# Nanobody mutations at the interface with ribosomal protein L29

The target is 50S ribosomal protein L29 from Planctomycetota.

Target sequence: MSIQNNHELAVTRKKLRLLEERVATLKGQSAADPHVRALTLRSLKSLVNQLREEIARYTAGMGARSTG

Starting nanobody, numbered sequentially along the chain: QVQLVESGGGLVQAGGSLRLSCAASGRTSNTFAVGWFRQAPGKEREIVGAIFLVGGPTYYADSVRGRVTISRDYAQNTVYLQMNSLKPEDTAVYYCAAIDIFNVLDITNPAGYAYWGQGTQVTVSS

Structure prediction before any mutation:
């Protein structure tokens, strides 16, 4: 889902921060099933990257609109 | 704020097949995975499998591997559990559950799932 306004940007940035904290927590904890943990980390990191790209696209458009 | 409703349970003969559905509604944008769990009489609730909603990989418990498939219909916001080659030991109440992206540590642990369906009975006769 793409970011359409500043409210959605703020929500997405908060979501990204919380996901980054979750990734760090998972990396620091042992897992009963390493395969499950690897799948979980891969999916979370993919989502983190997706949100980073959405934020970058929106803020690049913002910079172009507002003289930089 | 996520509501889940299972359907498709029933009585089936050993060797048979059954497809369970988990219809999701409400605010599902933060759902990380949908897990299928089952609980037989006198036993702890255990994972059957899960689908990760980002990217779509699936996980299956060893006890059902090769006999079940989890799939998703994005248009209907529904997750399916297809079960084949059913055995009497598969008899249980089956639940779908949703885990939030902010609470995920171990998708196999039912304690991490905030939203649960009501359950649907699957009975496999010999």

All structures and effects described here are computed predictions, and none has been confirmed by experiment.

## CDR2 and the target helix around S43

The first design makes P57→L in the binder's CDR2, where proline only grazes target S43. Think of it as a predicted upgrade to binding, and it is kept. L57 packs against target R42, while binder V54 and Y59 gain target S46 and L39, respectively, and binder V104 loses target T40. Leucine probably helps by reaching the nonpolar stem of the arginine.

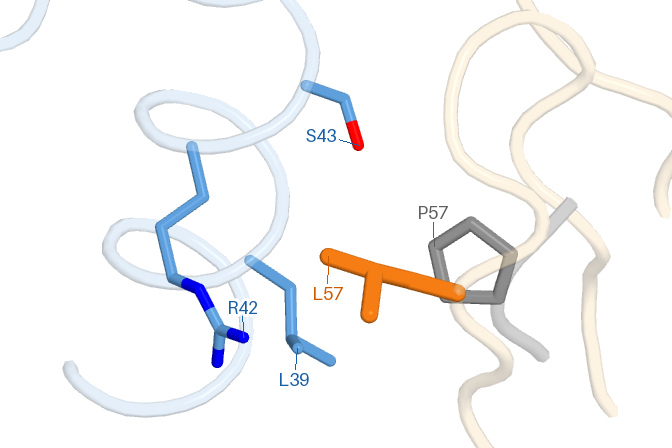
P57→L near target L39, R42 and S43, with the old side chain in gray, the new one in orange and target residues in blue. The close-ups each come from a single predicted structure, whose polar contacts are dashed; only those that persist from model to model count as bonds in the text.

L57→P + T58→K replaces that leucine and a neighbor that skims target L39. The model says the pair weakens the interface, so it is dropped. P57 rests on target L39 instead of R42, K58 stays marginal, and binder V54 loses target S46. Giving up the leucine packing is the likely cost, although the lysine may contribute.

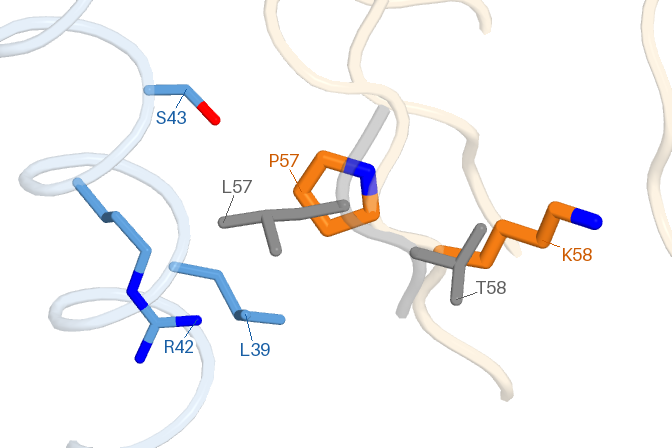
L57→P + T58→K near target L39, R42 and S43.

G55→N + D106→N + N109→R spans CDR2 and CDR3. Of the old residues, only D106 approaches the target, brushing V36. When these mutations enter the best design so far, predicted binding improves, and all three are carried forward. N55 hydrogen-bonds to and packs on target S43, which binder V54 now also touches. N106 stays peripheral and R109 makes no lasting contact. An amide suits the serine hydroxyl, but the gain cannot be assigned to one mutation.

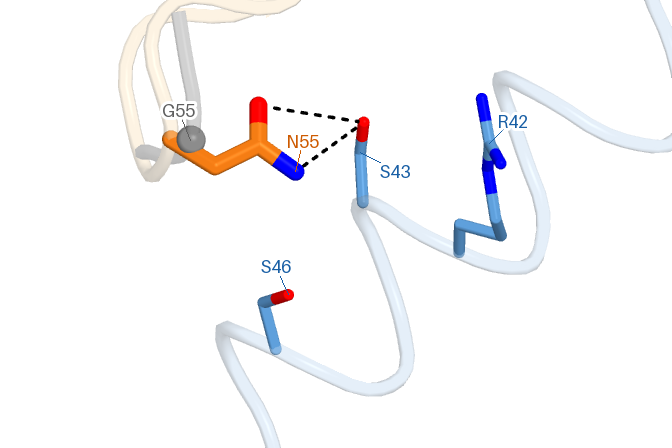
G55→N near target R42, S43 and S46.

T58→N changes only the threonine at the fringe of target L39. The variant is expected to bind about as strongly and is not adopted. Asparagine is just as marginal, suggesting that this side chain contributes little.

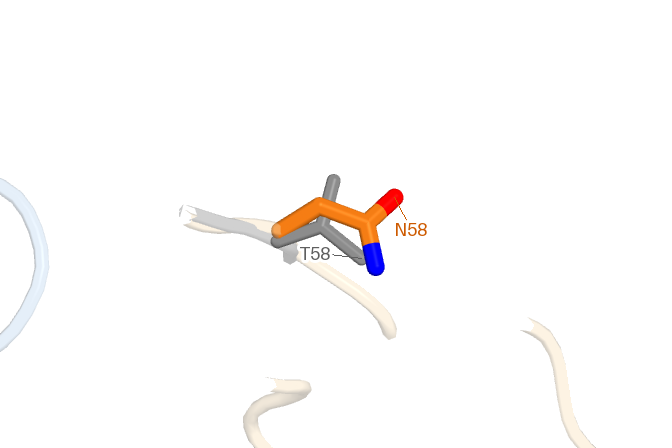
T58→N, with no target residue close enough to be drawn.

V54→S replaces a valine lying against target S43, S46 and L47. The modelled interface is plausibly as stable as before, and valine stays. S54 retains target L47, hydrogen-bonds to the backbone of S43 and uses its own backbone to bond to Q50. These polar contacts may offset the lost packing.

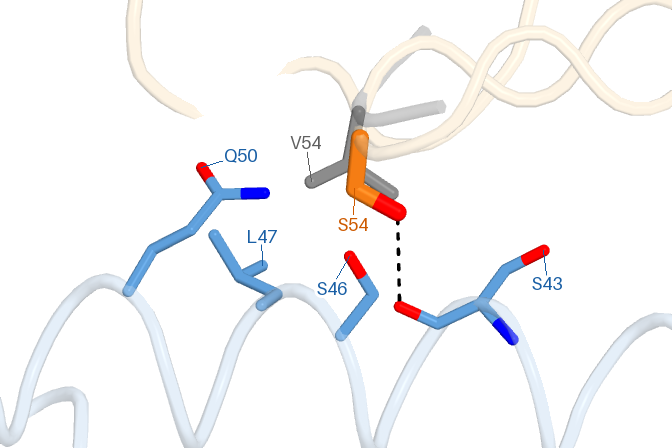
V54→S near target S43, S46, L47 and Q50.

## Side-chain size across the three loops

N55→G + I101→V + L105→G shortens three binder residues. N55 bonds to target S43, I101 packs on K15, L19 and L47, and L105 lies against R22. Think of the set as neutral for predicted binding; it is not kept. Neither glycine holds a contact, and V101 retains only target K15. Binder V54 also loses target S43, and binder F102 loses its backbone hydrogen bond to target R22. The contacts do not explain this tolerance, and opposing effects may cancel.

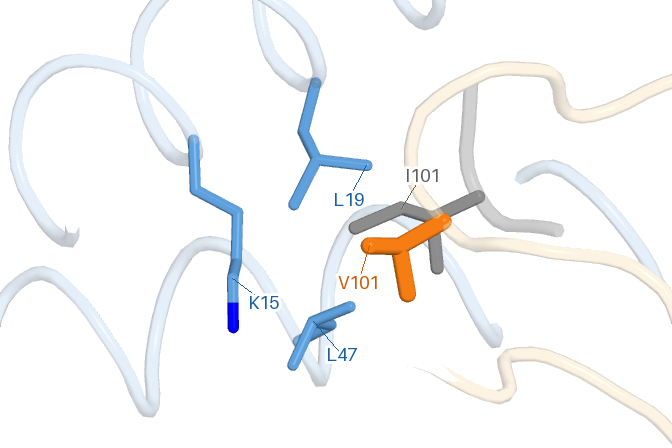
I101→V near target K15, L19 and L47.

F32→L + F52→V + N55→F alters three binder residues that meet target S43. F32, in CDR1, also covers target T40 and L44, while F52 covers L39 and T40. The model says the combination greatly weakens the interface, and it is discarded. No reliable binding geometry emerges, so new contacts cannot be described. Removing both rings may undo the central packing, or the bulk at 55 may interfere.

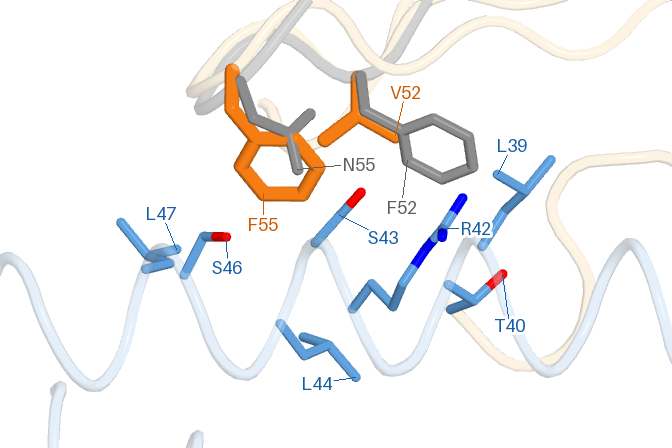
N55→F and F52→V laid onto the earlier design's pose, near target L39, T40, R42, S43, L44, S46 and L47.

F32→N + F52→W + T108→L changes the same two phenylalanines and a CDR3 threonine that rests on target V36. When they are introduced into the best design so far, computed binding falls sharply, and none is kept. W52 and L108 preserve their predecessors' contacts, whereas N32 only skims target L44 and L47. This points to the loss of the large nonpolar surface at 32, without clearing the other two mutations.

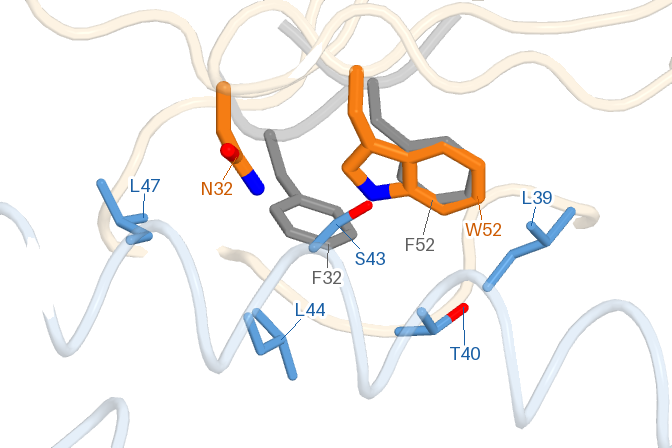
F52→W and F32→N near target L39, T40, S43, L44 and L47.

N30→D + F32→E puts two acids in CDR1, replacing a hydrogen-bond partner of target K15 and the ring over T40, S43 and L44. The variant is predicted to bind less strongly and is set aside. D30 forms a salt bridge with target K15, and E32 bonds to S43 and packs on L44. Binder N55 loses its bond to target S43, while binder V104 regains target T40. The new polar contacts probably cannot repay exchanging a ring for a charge beside leucine.

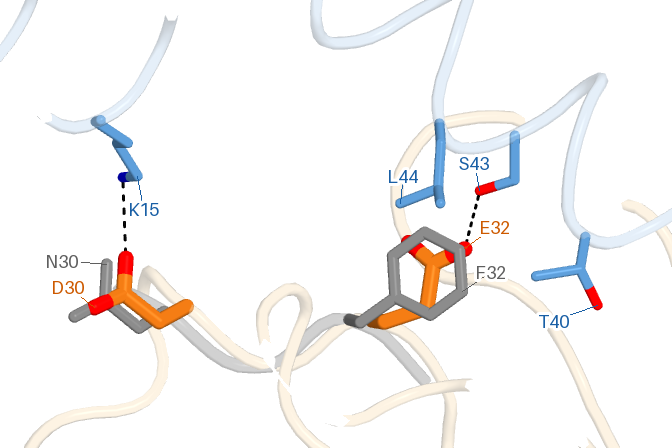
F32→E and N30→D near target K15, T40, S43 and L44.

## CDR3 and its partners in the other loops

V54→S + L105→G revisits the valine on target S43, S46 and L47 and the leucine on target R22. In the prediction, the resulting interface is plausibly more stable, and this becomes the best design so far. S54 bonds to the backbone of target S43 and packs on L47, while G105 only brushes R22. Binder I101 loses target L19, and binder F102 loses its backbone bond to target R22. Since V54→S alone is neutral in the model, the gain seems to need G105, alone or with the serine. The contacts do not account for it, though glycine may let CDR3 settle more easily.

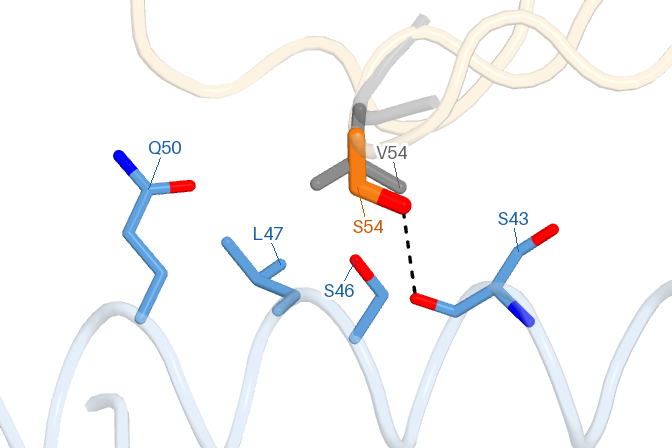
V54→S near target S43, S46, L47 and Q50.

N55→A + V104→F comes next. At this stage N55 bonds to target S43 and packs on S43 and S46, while V104 packs on target L44 and bonds through its backbone to R22. Think of the pair as a predicted downgrade to binding; it is not retained. A55 keeps only packing on target S43, and F104 packs on R22 and L44 without the backbone bond. Binder I101 and F102 bond to target R22 instead, and I101 regains L19. The lost amide or a loop displaced by the ring could be responsible.

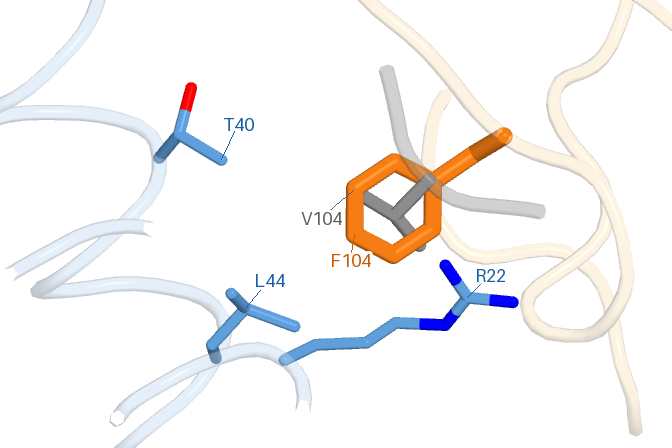
V104→F near target R22, T40 and L44.

F32→I + F52→V + Y59→D replaces both phenylalanines around target T40 and S43, along with a tyrosine covering target H35, V36 and L39. The model says this severely weakens the interface, and it is dropped. The binder has no dependable predicted placement. Three rings are lost together, and aspartate would face a largely nonpolar patch near target D33, so several causes are possible.

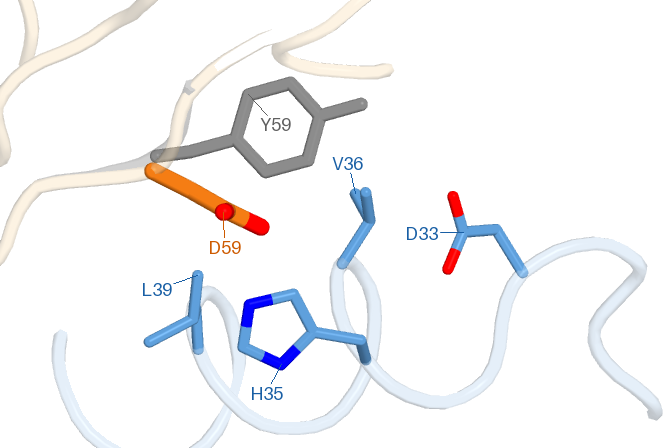
Y59→D laid onto the earlier design's pose, near target D33, H35, V36 and L39.

L57→Y + F102→L changes a leucine now touching target L39 and R42 and a phenylalanine spanning target K15 and L18. When both enter the best design so far, predicted binding weakens, so neither stays. Y57 has the same partners as leucine, while L102 keeps only target L18. The missing ring against the lysine stem is a plausible cause, although tyrosine may also fit less well.

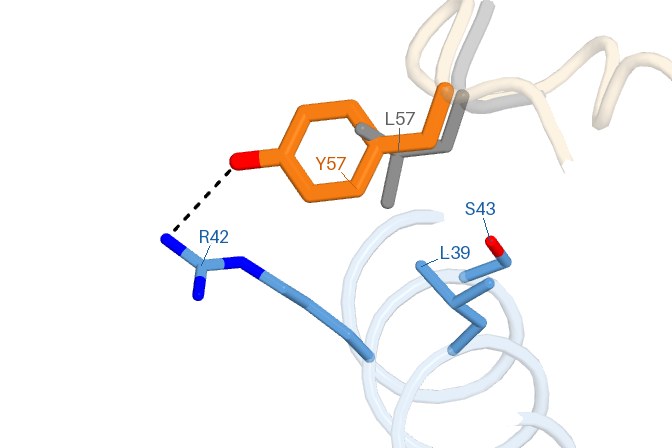
L57→Y near target L39, R42 and S43.

I107→V trims a CDR3 residue that packs on target V36. The variant probably binds as strongly, according to the model, and isoleucine is retained. V107 only grazes target V36, suggesting that this contact is minor, perhaps because binder Y59 and T108 also cover it.

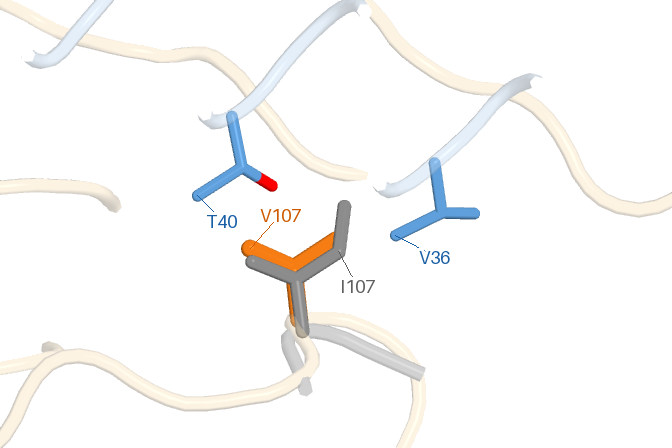
I107→V near target V36 and T40.

## CDR1 and the polar edge of CDR2

N30→P replaces the asparagine that hydrogen-bonds to target K15. The computed interface is plausibly far less stable, and the mutation is discarded. P30 makes no lasting contact, and binder F32 comes away from target T40, S43 and L44. New contacts from binder T31, S54 and I101 to target L47, S43 and L44, respectively, do not compensate. Beyond removing the bond, proline probably reshapes CDR1 and pulls its ring out of place.

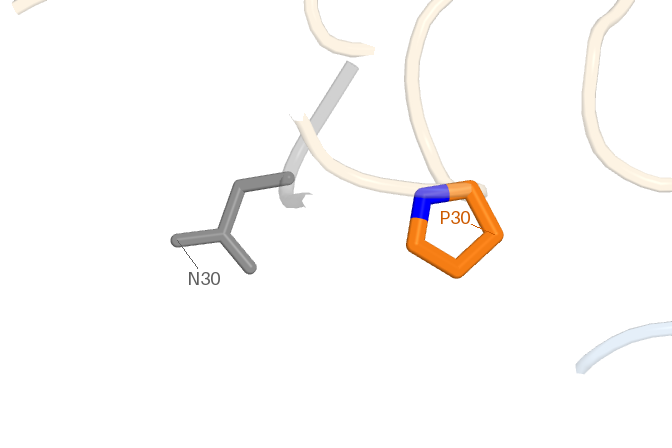
N30→P with the old binder laid onto the new pose and no target residue close enough to be drawn.

F32→I + S54→Q + N55→D changes the ring over target T40, S43 and L44 and both polar residues bonded to S43, which also touch L47 and S46, respectively. Think of it as a downgrade to predicted binding; it is not adopted. I32 reaches only target L44. Q54 bonds to target S46 and Q50 and packs on S46 and L47, while D55 keeps the bond to S43. Binder V104 gains packing on target R22, and binder F102 loses target K15. Reduced coverage at 32 again seems a likely cost, though it is not isolated.

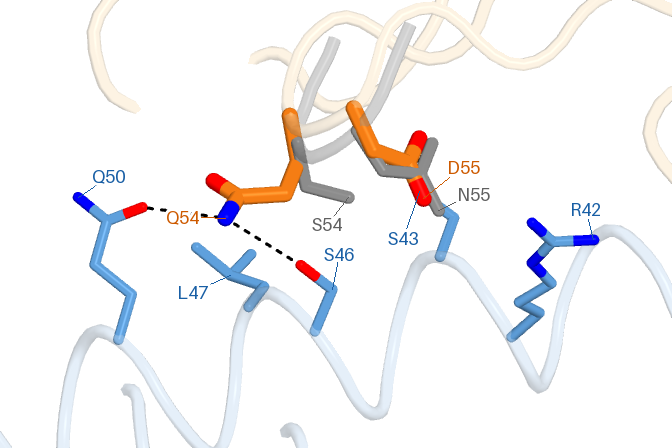
S54→Q and N55→D near target R42, S43, S46, L47 and Q50.

## The assembled interface

The best design overall carries V54→S + G55→N + P57→L + L105→G + D106→N + N109→R. It is predicted to bind far better than the starting nanobody, with a confidently modelled interface.

Its sequence: QVQLVESGGGLVQAGGSLRLSCAASGRTSNTFAVGWFRQAPGKEREIVGAIFLSNGLTYYADSVRGRVTISRDYAQNTVYLQMNSLKPEDTAVYYCAAIDIFNVGNITRPAGYAYWGQGTQVTVSS

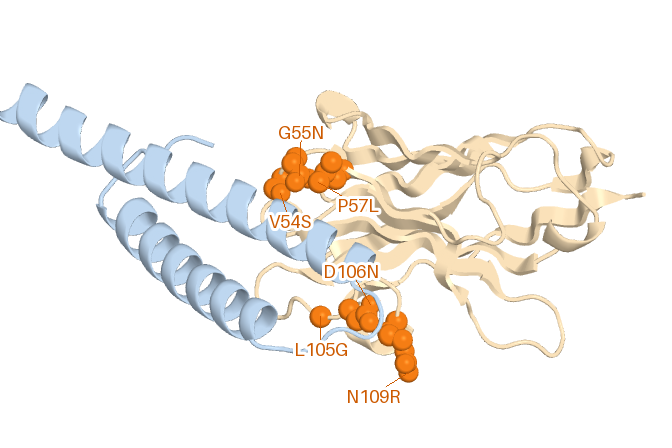
The whole final complex, with the target in pale blue, the binder in pale orange and side chains that differ from the start as orange spheres.

The predictions favor aromatic coverage of the target helix at L39, T40, S43 and L44, supplied by binder F32 and F52. Every design that replaces F32 fares worse, although each also carries other mutations. Binder Y59 extends this cover to target H35 and V36, and leucine at binder 57 suits target L39 and R42. Small polar residues at binder 54 and 55 fit around target S43, but neither is shown to be essential.

On the target's other helix, the favored arrangement has binder N30 bonded to K15, F102 against K15 and L18, and the backbone of V104 bonded to R22, with glycine next to it at 105. Binder positions 58 and 107 tolerate the conservative mutations tried. The predictions argue against proline at 30, against smaller or polar replacements for F32, and against removing several aromatic rings at once.